Side-chain substitutions in a minibinder against a bacterial ABM domain-containing protein

Target, a bacterial ABM domain-containing protein or one domain of it: MIDALIDEPVTLINAFTVPVDEAERFLHRWKDNARIMARQPGFLQARMYRSLVDDVELRFINVAEWESGKALDAARANPEFRASALRIVDDPDLHVTPRPVVYQVALEVQPGDLL

Starting minibinder, 94 residues: SDDDAEDELAYRLDAASLTEFLDDYGYRYAVDDERRIIDIFISNEGGPSRDELRDAGRKLQNWIITLYNLARKRFELFFDDDGDLVLRVTFKRR

Computed backbone of the complex, before any changes:
């Protein structure tokens, strides 16, 4: 992937559609995926955000910070990570659709900035 | 031009990443470099229903999307003349 050529920090934002009654099962399965991710070289941190309301299409958003696109690409190729991703997709009691996109910071604002 | 060369490189890298994944997991596929299409075949052998084939195709699509940033790609599911399900990946030009 073109991401593998990036030596600068990247942010993977993965927005999920998750049926309301599958939320807790999804989070349980996601924990296993997150444990694998957290051990990969170049992983910095991740936060899974859950919408405060149920009637939004993209109820869960995972925001993962990586040292580089190269590190993210290597983590995605890891067989243990690939298998964990398959277990989420193959779970007959989960009907989750991921929408991942890789970003870089385009603008950062601190308290008091005059922009 | 430099823009055409960069676009071609991006396609080649993206396509190679997908075919490497497909090879690793034993999927049958066909590549059309002129149209920038990779067709992935899910066999109807063993008697799955059409709904079961569609479900397998959507699961494969979601698995690929989870593992790769496939921005500038389009996904289509359809049956070929042999009754196999095709997951078609089209790589968009810049």

The site took in the target's N-terminus, a helical region from Arg76 to Asp90, and a strand around Pro98 and Pro100. The binder initially met it with two helices and the loop after the second. Every structure and outcome here was computed rather than measured, so each effect on binding reflects only a prediction model's judgment of the interface. All substitutions were in the binder, and each step was built on, and compared with, the best design so far.

The first step changed phenylalanine 21 to isoleucine, isoleucine 65 to proline and leucine 67 to phenylalanine. Phe21 had grazed target Arg82, Ile65 had rested on target Pro98 and Pro100, and Leu67 had lain against target Phe81 and Arg82, its backbone hydrogen-bonded to target Arg76. The variant scored below the start and could not be placed reliably. Proline may have disrupted the second helix, though its effect was not isolated.

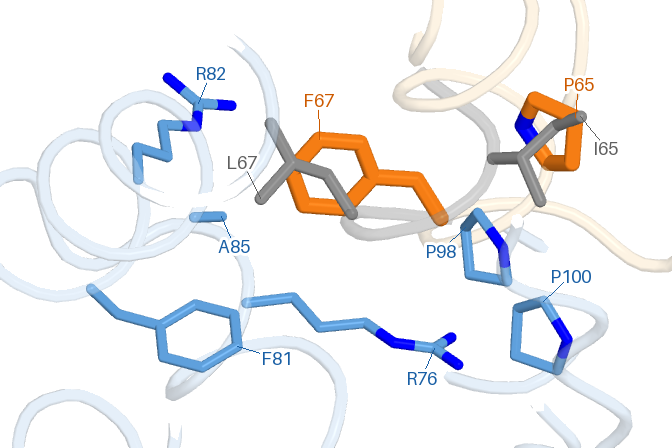
Leucine 67 to phenylalanine and isoleucine 65 to proline, overlaid on the earlier pose, with old side chains gray, new ones orange, and target residues including Phe81, Arg82 and Pro98 blue. Each close-up shows one of several predicted models, with close polar atoms joined by dashes; the discussion ignores those that don't recur across predictions.

The next step changed aspartate 24 to asparagine, isoleucine 65 to valine and asparagine 69 to tyrosine. Asp24 had formed a salt bridge with target Arg82, Ile65 had covered the target prolines, and loop residue Asn69 had touched target Val102. This design underperformed in silico. Its position was uncertain, so lost charge pairing and thinner packing were only possible explanations.

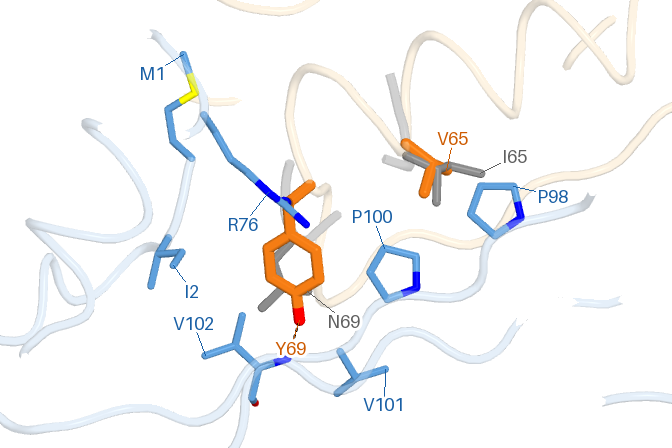
Asparagine 69 to tyrosine and isoleucine 65 to valine, with target Pro98, Pro100 and Val102.

Leucine 13 to arginine, phenylalanine 21 to leucine and lysine 59 to arginine came together. Leu13 had met target Leu5, Phe21 had skimmed target Arg82, and Lys59 had leaned on target Val89. The combination came out behind in the prediction, without a dependable binding mode. A charge at position 13 may have suited its nonpolar neighbor poorly.

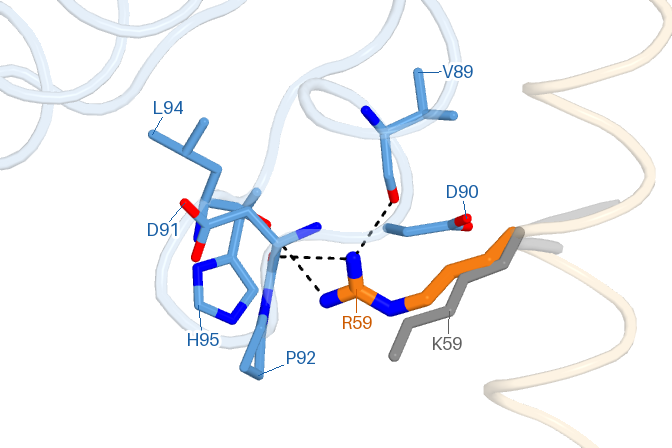
Lysine 59 to arginine, with target Val89, Asp90 and Asp91.

Lysine 59 to arginine was then combined with leucine 13 to alanine and tyrosine 68 to asparagine. Besides the contacts with target Val89 and Leu5, this involved Tyr68's packing against target Met1 and its hydrogen bond to target Arg82. The result was inferior by the score, again with no trustworthy placement. The smaller side chains plausibly left too little to hold the target's N-terminus. The starting design stayed in place.

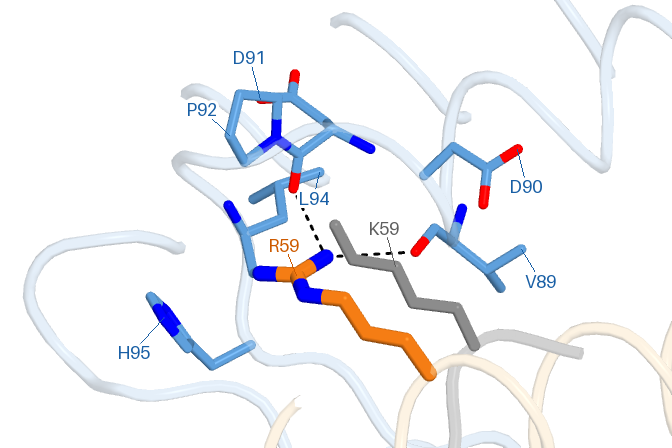
Lysine 59 to arginine, shown with target Val89, Asp90 and His95.

Threonine 66 to methionine was made alone, in the second helix, where Thr66 had only brushed target Arg76, Ala85 and Pro98. The modelled interface improved. Met66 settled against target Trp30, Ala85 and Pro98, and binder Lys59 gained a salt bridge with target Asp90. The longer, flexible, nonpolar side chain probably filled a recess that threonine could not reach. Met66 was carried forward.

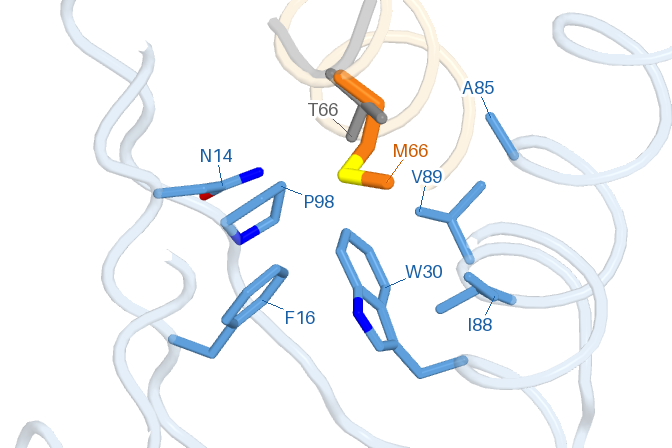
Threonine 66 to methionine, among target Trp30, Ala85 and Pro98.

The following step changed leucine 67 to alanine and leucine 70 to glycine. Leu67 had contacted target Phe81 and Arg82, and Leu70, in the loop, target Arg99 and Pro100. The pair scored about level with the best design so far and was not kept. Ala67 stayed against target Arg82 and hydrogen-bonded to it through the backbone, while Gly70 hardly reached the target. Packing on target Leu5 disappeared, but new contacts, including a hydrogen bond from binder Asn69 to target Arg76, may have compensated.

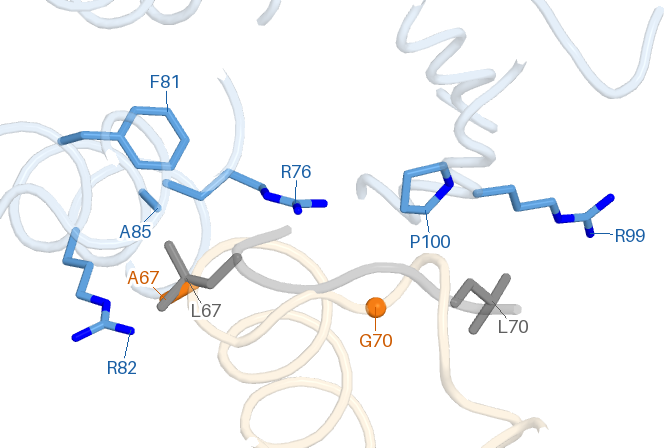
Leucine 67 to alanine and leucine 70 to glycine, with target Phe81, Arg82, Arg99 and Pro100.

Asparagine 69 to glycine was paired with lysine 73 to tryptophan. Asn69 had made only glancing contacts, including target Arg76 and Pro100 to Val102, and Lys73, on a binder strand, had just reached target Met1. This design came out far ahead in the prediction, and both substitutions were kept. Trp73 lay against target Met1, Gly69 grazed target Pro100, and binder Tyr25 and Leu67 gained contacts with target Arg82 and Arg76, respectively. The indole may have given the target methionine a broader surface, or glycine may have eased the loop's turn.

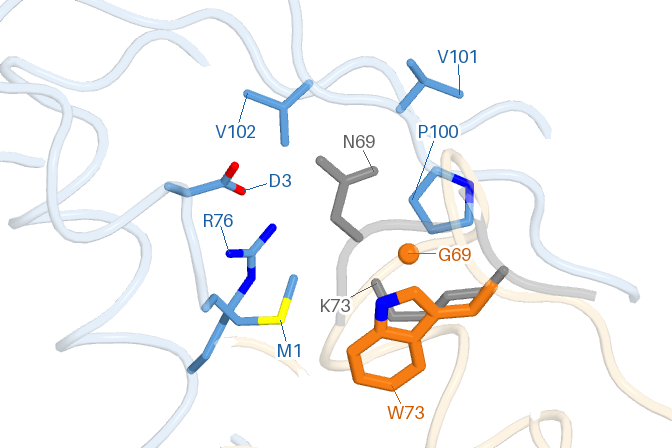
Asparagine 69 to glycine and lysine 73 to tryptophan, with target Met1, Arg76 and Pro100.

Next came serine 17 to arginine, in the first helix. Ser17 had touched target Met1 and hydrogen-bonded to its backbone. The modelled interface deteriorated. Arg17 still touched that methionine and formed a salt bridge with target Asp73, but binder Ala10, Asp14 and Trp73 lost contacts with the target's N-terminus. The long side chain seemingly disturbed more than its charge pairing repaid.

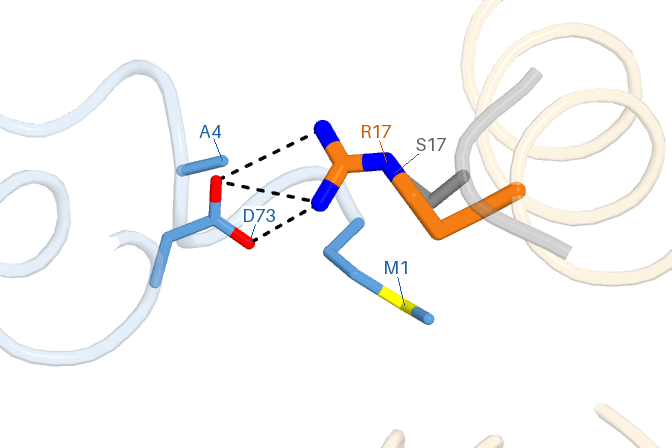
Serine 17 to arginine, with target Met1, Ala4 and Asp73.

Another step changed aspartate 14 to phenylalanine, phenylalanine 21 to leucine and tyrosine 68 to phenylalanine. Asp14 had touched target Met1 and hydrogen-bonded to the backbone of target Ile2, and Phe21 had rested on target Arg82. Tyr68 had met target Met1 and Arg76 and hydrogen-bonded to target Arg82. The variant outperformed the best design so far in silico, and all three substitutions were carried forward. Phe14 and Phe68 both contacted target Met1, Leu21 stayed on target Arg82, and binder Leu70 gained packing on target Pro100 and Val101. Nonpolar contact apparently outweighed the lost hydrogen bonds, though no single substitution could be credited.

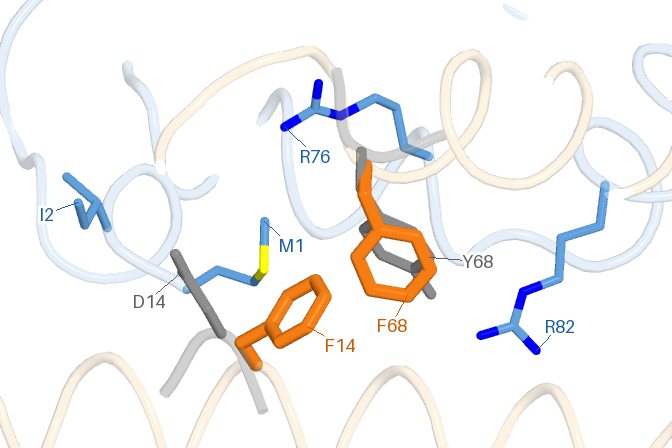
Tyrosine 68 to phenylalanine and aspartate 14 to phenylalanine, with target Met1, Ile2, Arg76 and Arg82.

Alanine 10 to methionine, leucine 21 to phenylalanine and aspartate 24 to proline all fell in the first helix. Ala10 had scarcely met target Ile2, while Leu21 had packed against target Arg82 and Asp24 had paired with its charge. The design scored below its parent. Met10 reached target Ile2 and Leu5, and Phe21 kept the arginine contact, but Pro24 had no lasting partner. Losing that salt bridge or straining the helix could have been responsible.

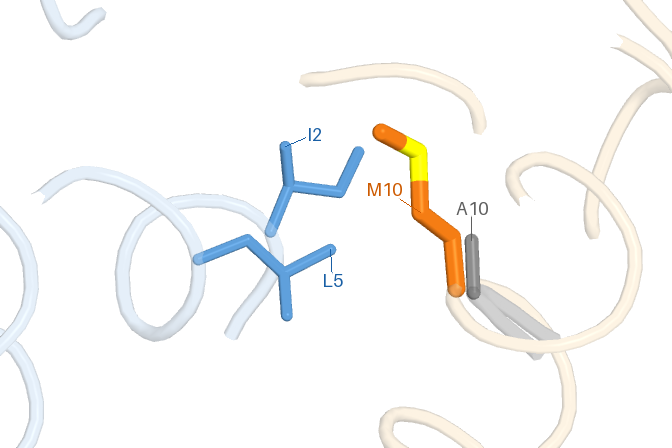
Alanine 10 to methionine, with target Ile2 and Leu5.

Glycine 69 to lysine replaced a loop residue that had lightly touched target Arg76 and Pro100. The prediction was essentially unchanged, and glycine stayed. Lys69 formed a salt bridge with target Asp3 and lay against target Leu12, Pro100 and Val102. These added contacts did not explain the lack of gain, although immobilizing a flexible, well-hydrated side chain generally carries a cost.

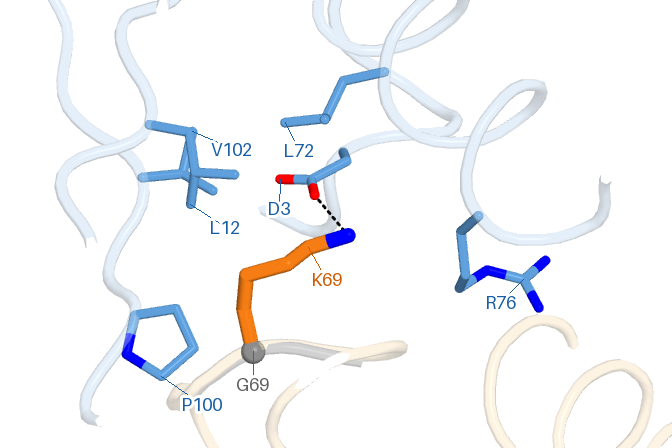
Glycine 69 to lysine, with target Asp3, Leu12, Pro100 and Val102.

Phenylalanine 14 to isoleucine accompanied leucine 67 to tryptophan. Phe14 had covered target Met1, and Leu67 had sat against target Phe81 and Arg82. This variant was far inferior by the score, and no reliable arrangement of the complex emerged. Tryptophan may have been too bulky beside the target helix, but losing the ring at position 14 could also have mattered.

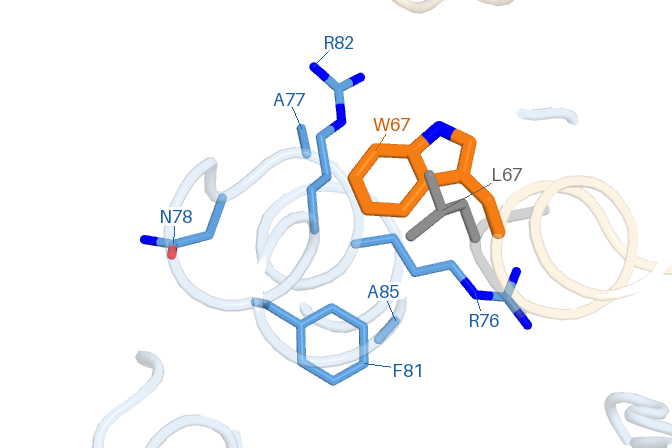
Leucine 67 to tryptophan, with target Arg76, Phe81 and Arg82.

Alanine 10 to glutamate was tried with leucine 21 to phenylalanine. Ala10 had been at the fringe of target Ile2, and Leu21 against target Arg82. The pair came out behind in the prediction. Glu10 and Phe21 packed against those same partners, and binder Lys59 gained a salt bridge with target Asp90, so the contacts offered no clear reason.

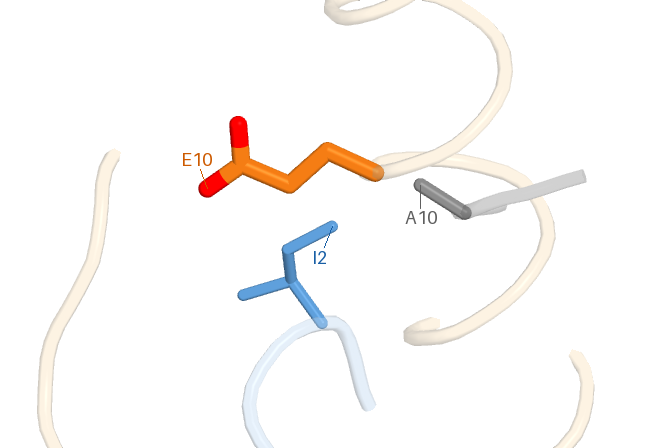
Alanine 10 to glutamate, beside target Ile2.

The next step changed leucine 13 to tyrosine, lysine 59 to leucine and phenylalanine 68 to tyrosine. Leu13 had rested on target Leu5 and Phe68 on target Met1, while Lys59 had only skimmed target Val89 and Asp90. The modelled interface deteriorated sharply. Leu59 packed against both of the lysine's neighbors, but Tyr13 shifted to target Ala4 and Asp73, hydrogen-bonding to the latter, and Tyr68 left target Met1. Binder Asn62 and Leu70 also lost contacts along the target strand. Disturbed nonpolar packing at the target's N-terminus was a plausible cause.

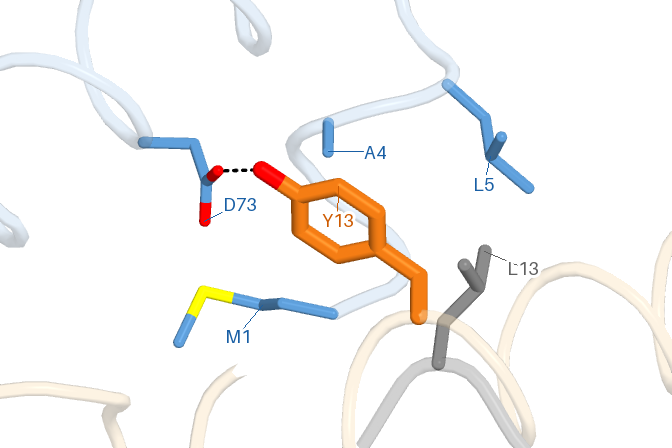
Leucine 13 to tyrosine, with target Met1, Ala4, Leu5 and Asp73.

Leucine 67 to tryptophan was then joined by leucine 70 to methionine. Leu67 had adjoined target Phe81 and Arg82, and Leu70 had run along target Arg99 to Val101, sharing a backbone hydrogen bond with target Pro100. The design scored far below the best design so far and had no dependable placement. Both Trp67 variants had now behaved alike, suggesting crowding there, although neither isolated that substitution.

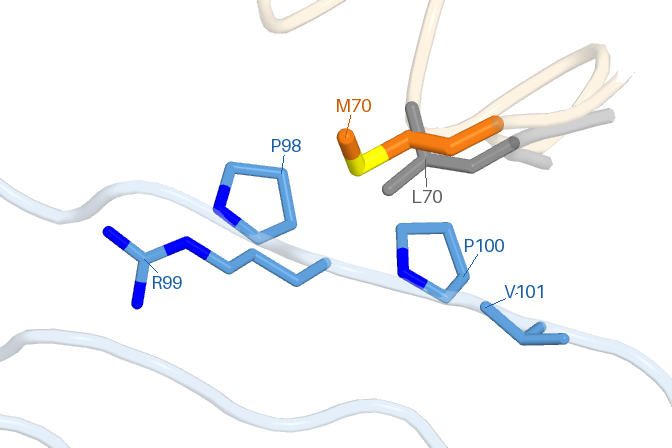
Leucine 70 to methionine, along target Pro98, Arg99, Pro100 and Val101.

Leucine 67 to glutamate, on its own, altered the same contact with target Phe81 and Arg82. It underperformed by a wide margin in silico. Glu67 lost the phenylalanine contact and formed a salt bridge with target Arg82, while binder Asp24 lost its own. The new carboxylate probably competed for the arginine while placing charge on a surface better suited to a nonpolar group.

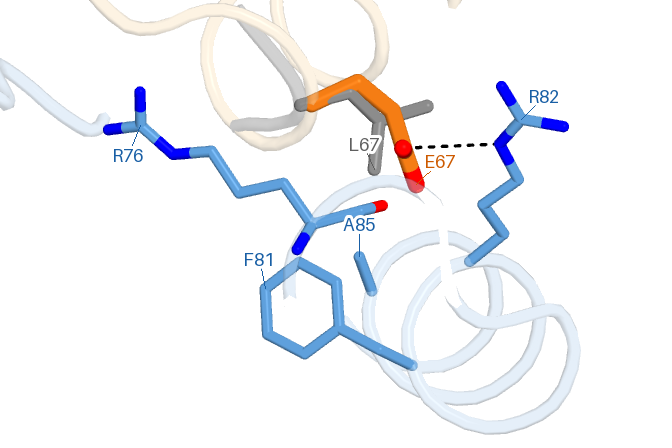
Leucine 67 to glutamate, with target Arg76, Phe81, Arg82 and Ala85.

Leucine 9 to phenylalanine, tryptophan 63 to histidine and leucine 70 to phenylalanine followed. Leu9 had brushed target Leu5, and Leu70 had lined the target strand. Trp63 had spanned target Ala85, Leu86 and Val89 and hydrogen-bonded to the backbone of target Arg82. The prediction put this design far behind. Phe9 met target Leu5 and His63 met target Leu86 and Asp90, but Phe70 retained only packing on target Pro100. Binder Leu13, Leu21 and Asp24 lost contacts too. The smaller ring at 63 and the missing backbone bond at 70 may both have contributed.

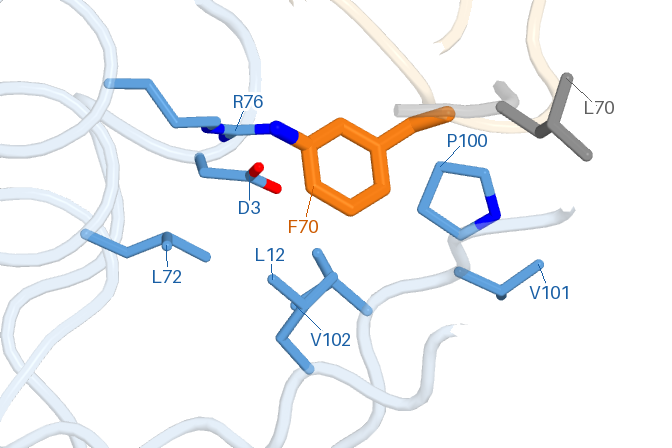
Leucine 70 to phenylalanine, with target Pro100, Val101 and Val102.

Serine 17 to glutamate replaced a residue that by then only grazed target Met1. The variant was inferior by the score. Glu17 packed against that methionine but brought its negative charge near target Asp73. Repulsion may have contributed, yet arginine had also scored below serine, which suggested a preference for a small, uncharged side chain.

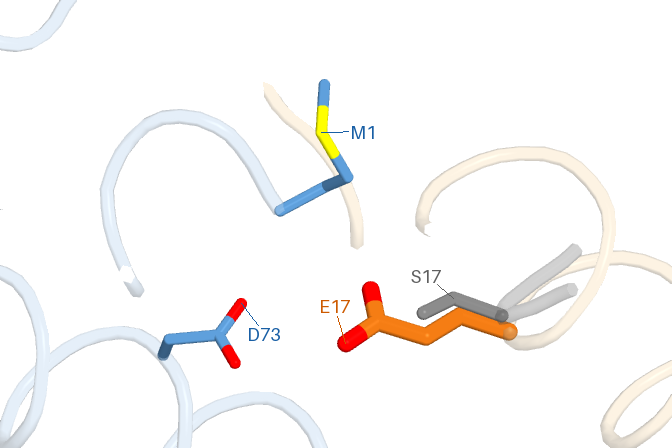
Serine 17 to glutamate, with target Met1 and Asp73.

Phenylalanine 14 to serine was combined with tyrosine 25 to glutamine. Phe14 had lain on target Met1, and Tyr25 had made faint contact with target Arg82, Ala83 and Leu86. This design underperformed in silico. Ser14 hardly reached the target, Gln25 made no persistent contact, and binder Leu21 and Asp24 lost their hold on target Arg82. Removing the rings may have loosened the first helix's fit.

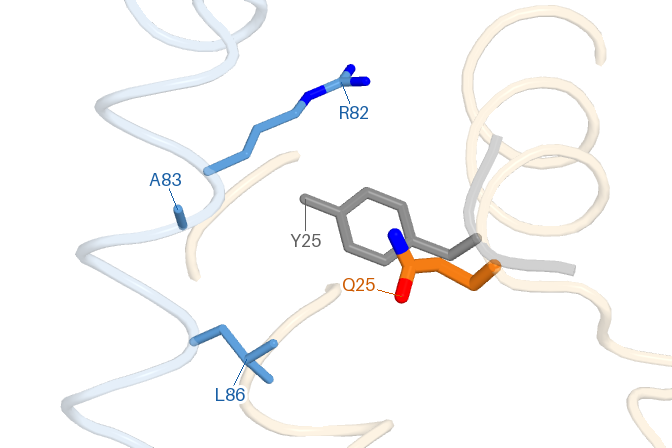
Tyrosine 25 to glutamine, with target Arg82, Ala83 and Leu86.

The best design overall differed from the start in having Phe14, Leu21, Met66, Phe68, Gly69 and Trp73. It scored far above the start, with a confidently predicted interface.

Its sequence was: SDDDAEDELAYRLFAASLTELLDDYGYRYAVDDERRIIDIFISNEGGPSRDELRDAGRKLQNWIIMLFGLARWRFELFFDDDGDLVLRVTFKRR

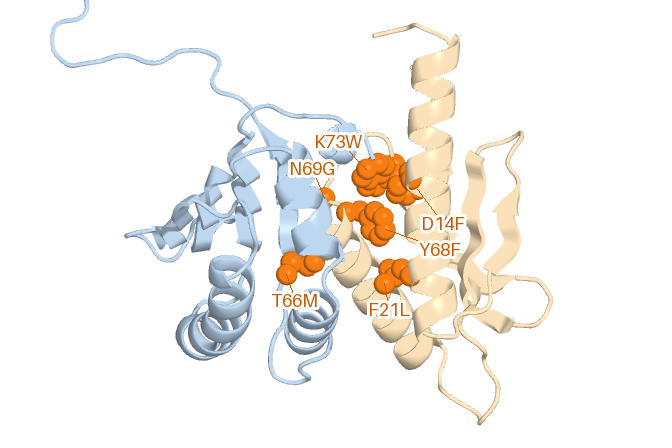
The whole final complex, with the target pale blue, the binder pale orange, and side chains that differ from the start as orange spheres.

The predictions favored a largely nonpolar second helix on the binder. Trp63 covered target Ala85, Leu86 and Val89, Ile65 met the target prolines, and Met66, the only substitution shown to help on its own, reached target Trp30. Leu67 supplied a moderately sized nonpolar group beside target Phe81. Asn62 and Leu70 added packing and hydrogen bonds to the target backbone, although an earlier design had tolerated alanine at 67 together with glycine at 70. Position 69 accepted glycine or lysine.

At the target's N-terminus, the favored design offered Leu13 to target Leu5 and the rings of Phe14 and Phe68 to target Met1. Trp73 arrived with Gly69 in the largest predicted gain, though it was not a steady contact in the final model. Target Arg82 was best served by binder Leu21 and the charge of Asp24. The predictions argued against long charged side chains at 17 and glutamate at 67. Less certainly, because these came in groups, they also argued against aromatic rings at 67, proline in either helix, and replacing Leu13, Phe14 or Trp63. Overall, they favored well-fitted nonpolar packing and an intact Asp24 salt bridge over additional charge pairs.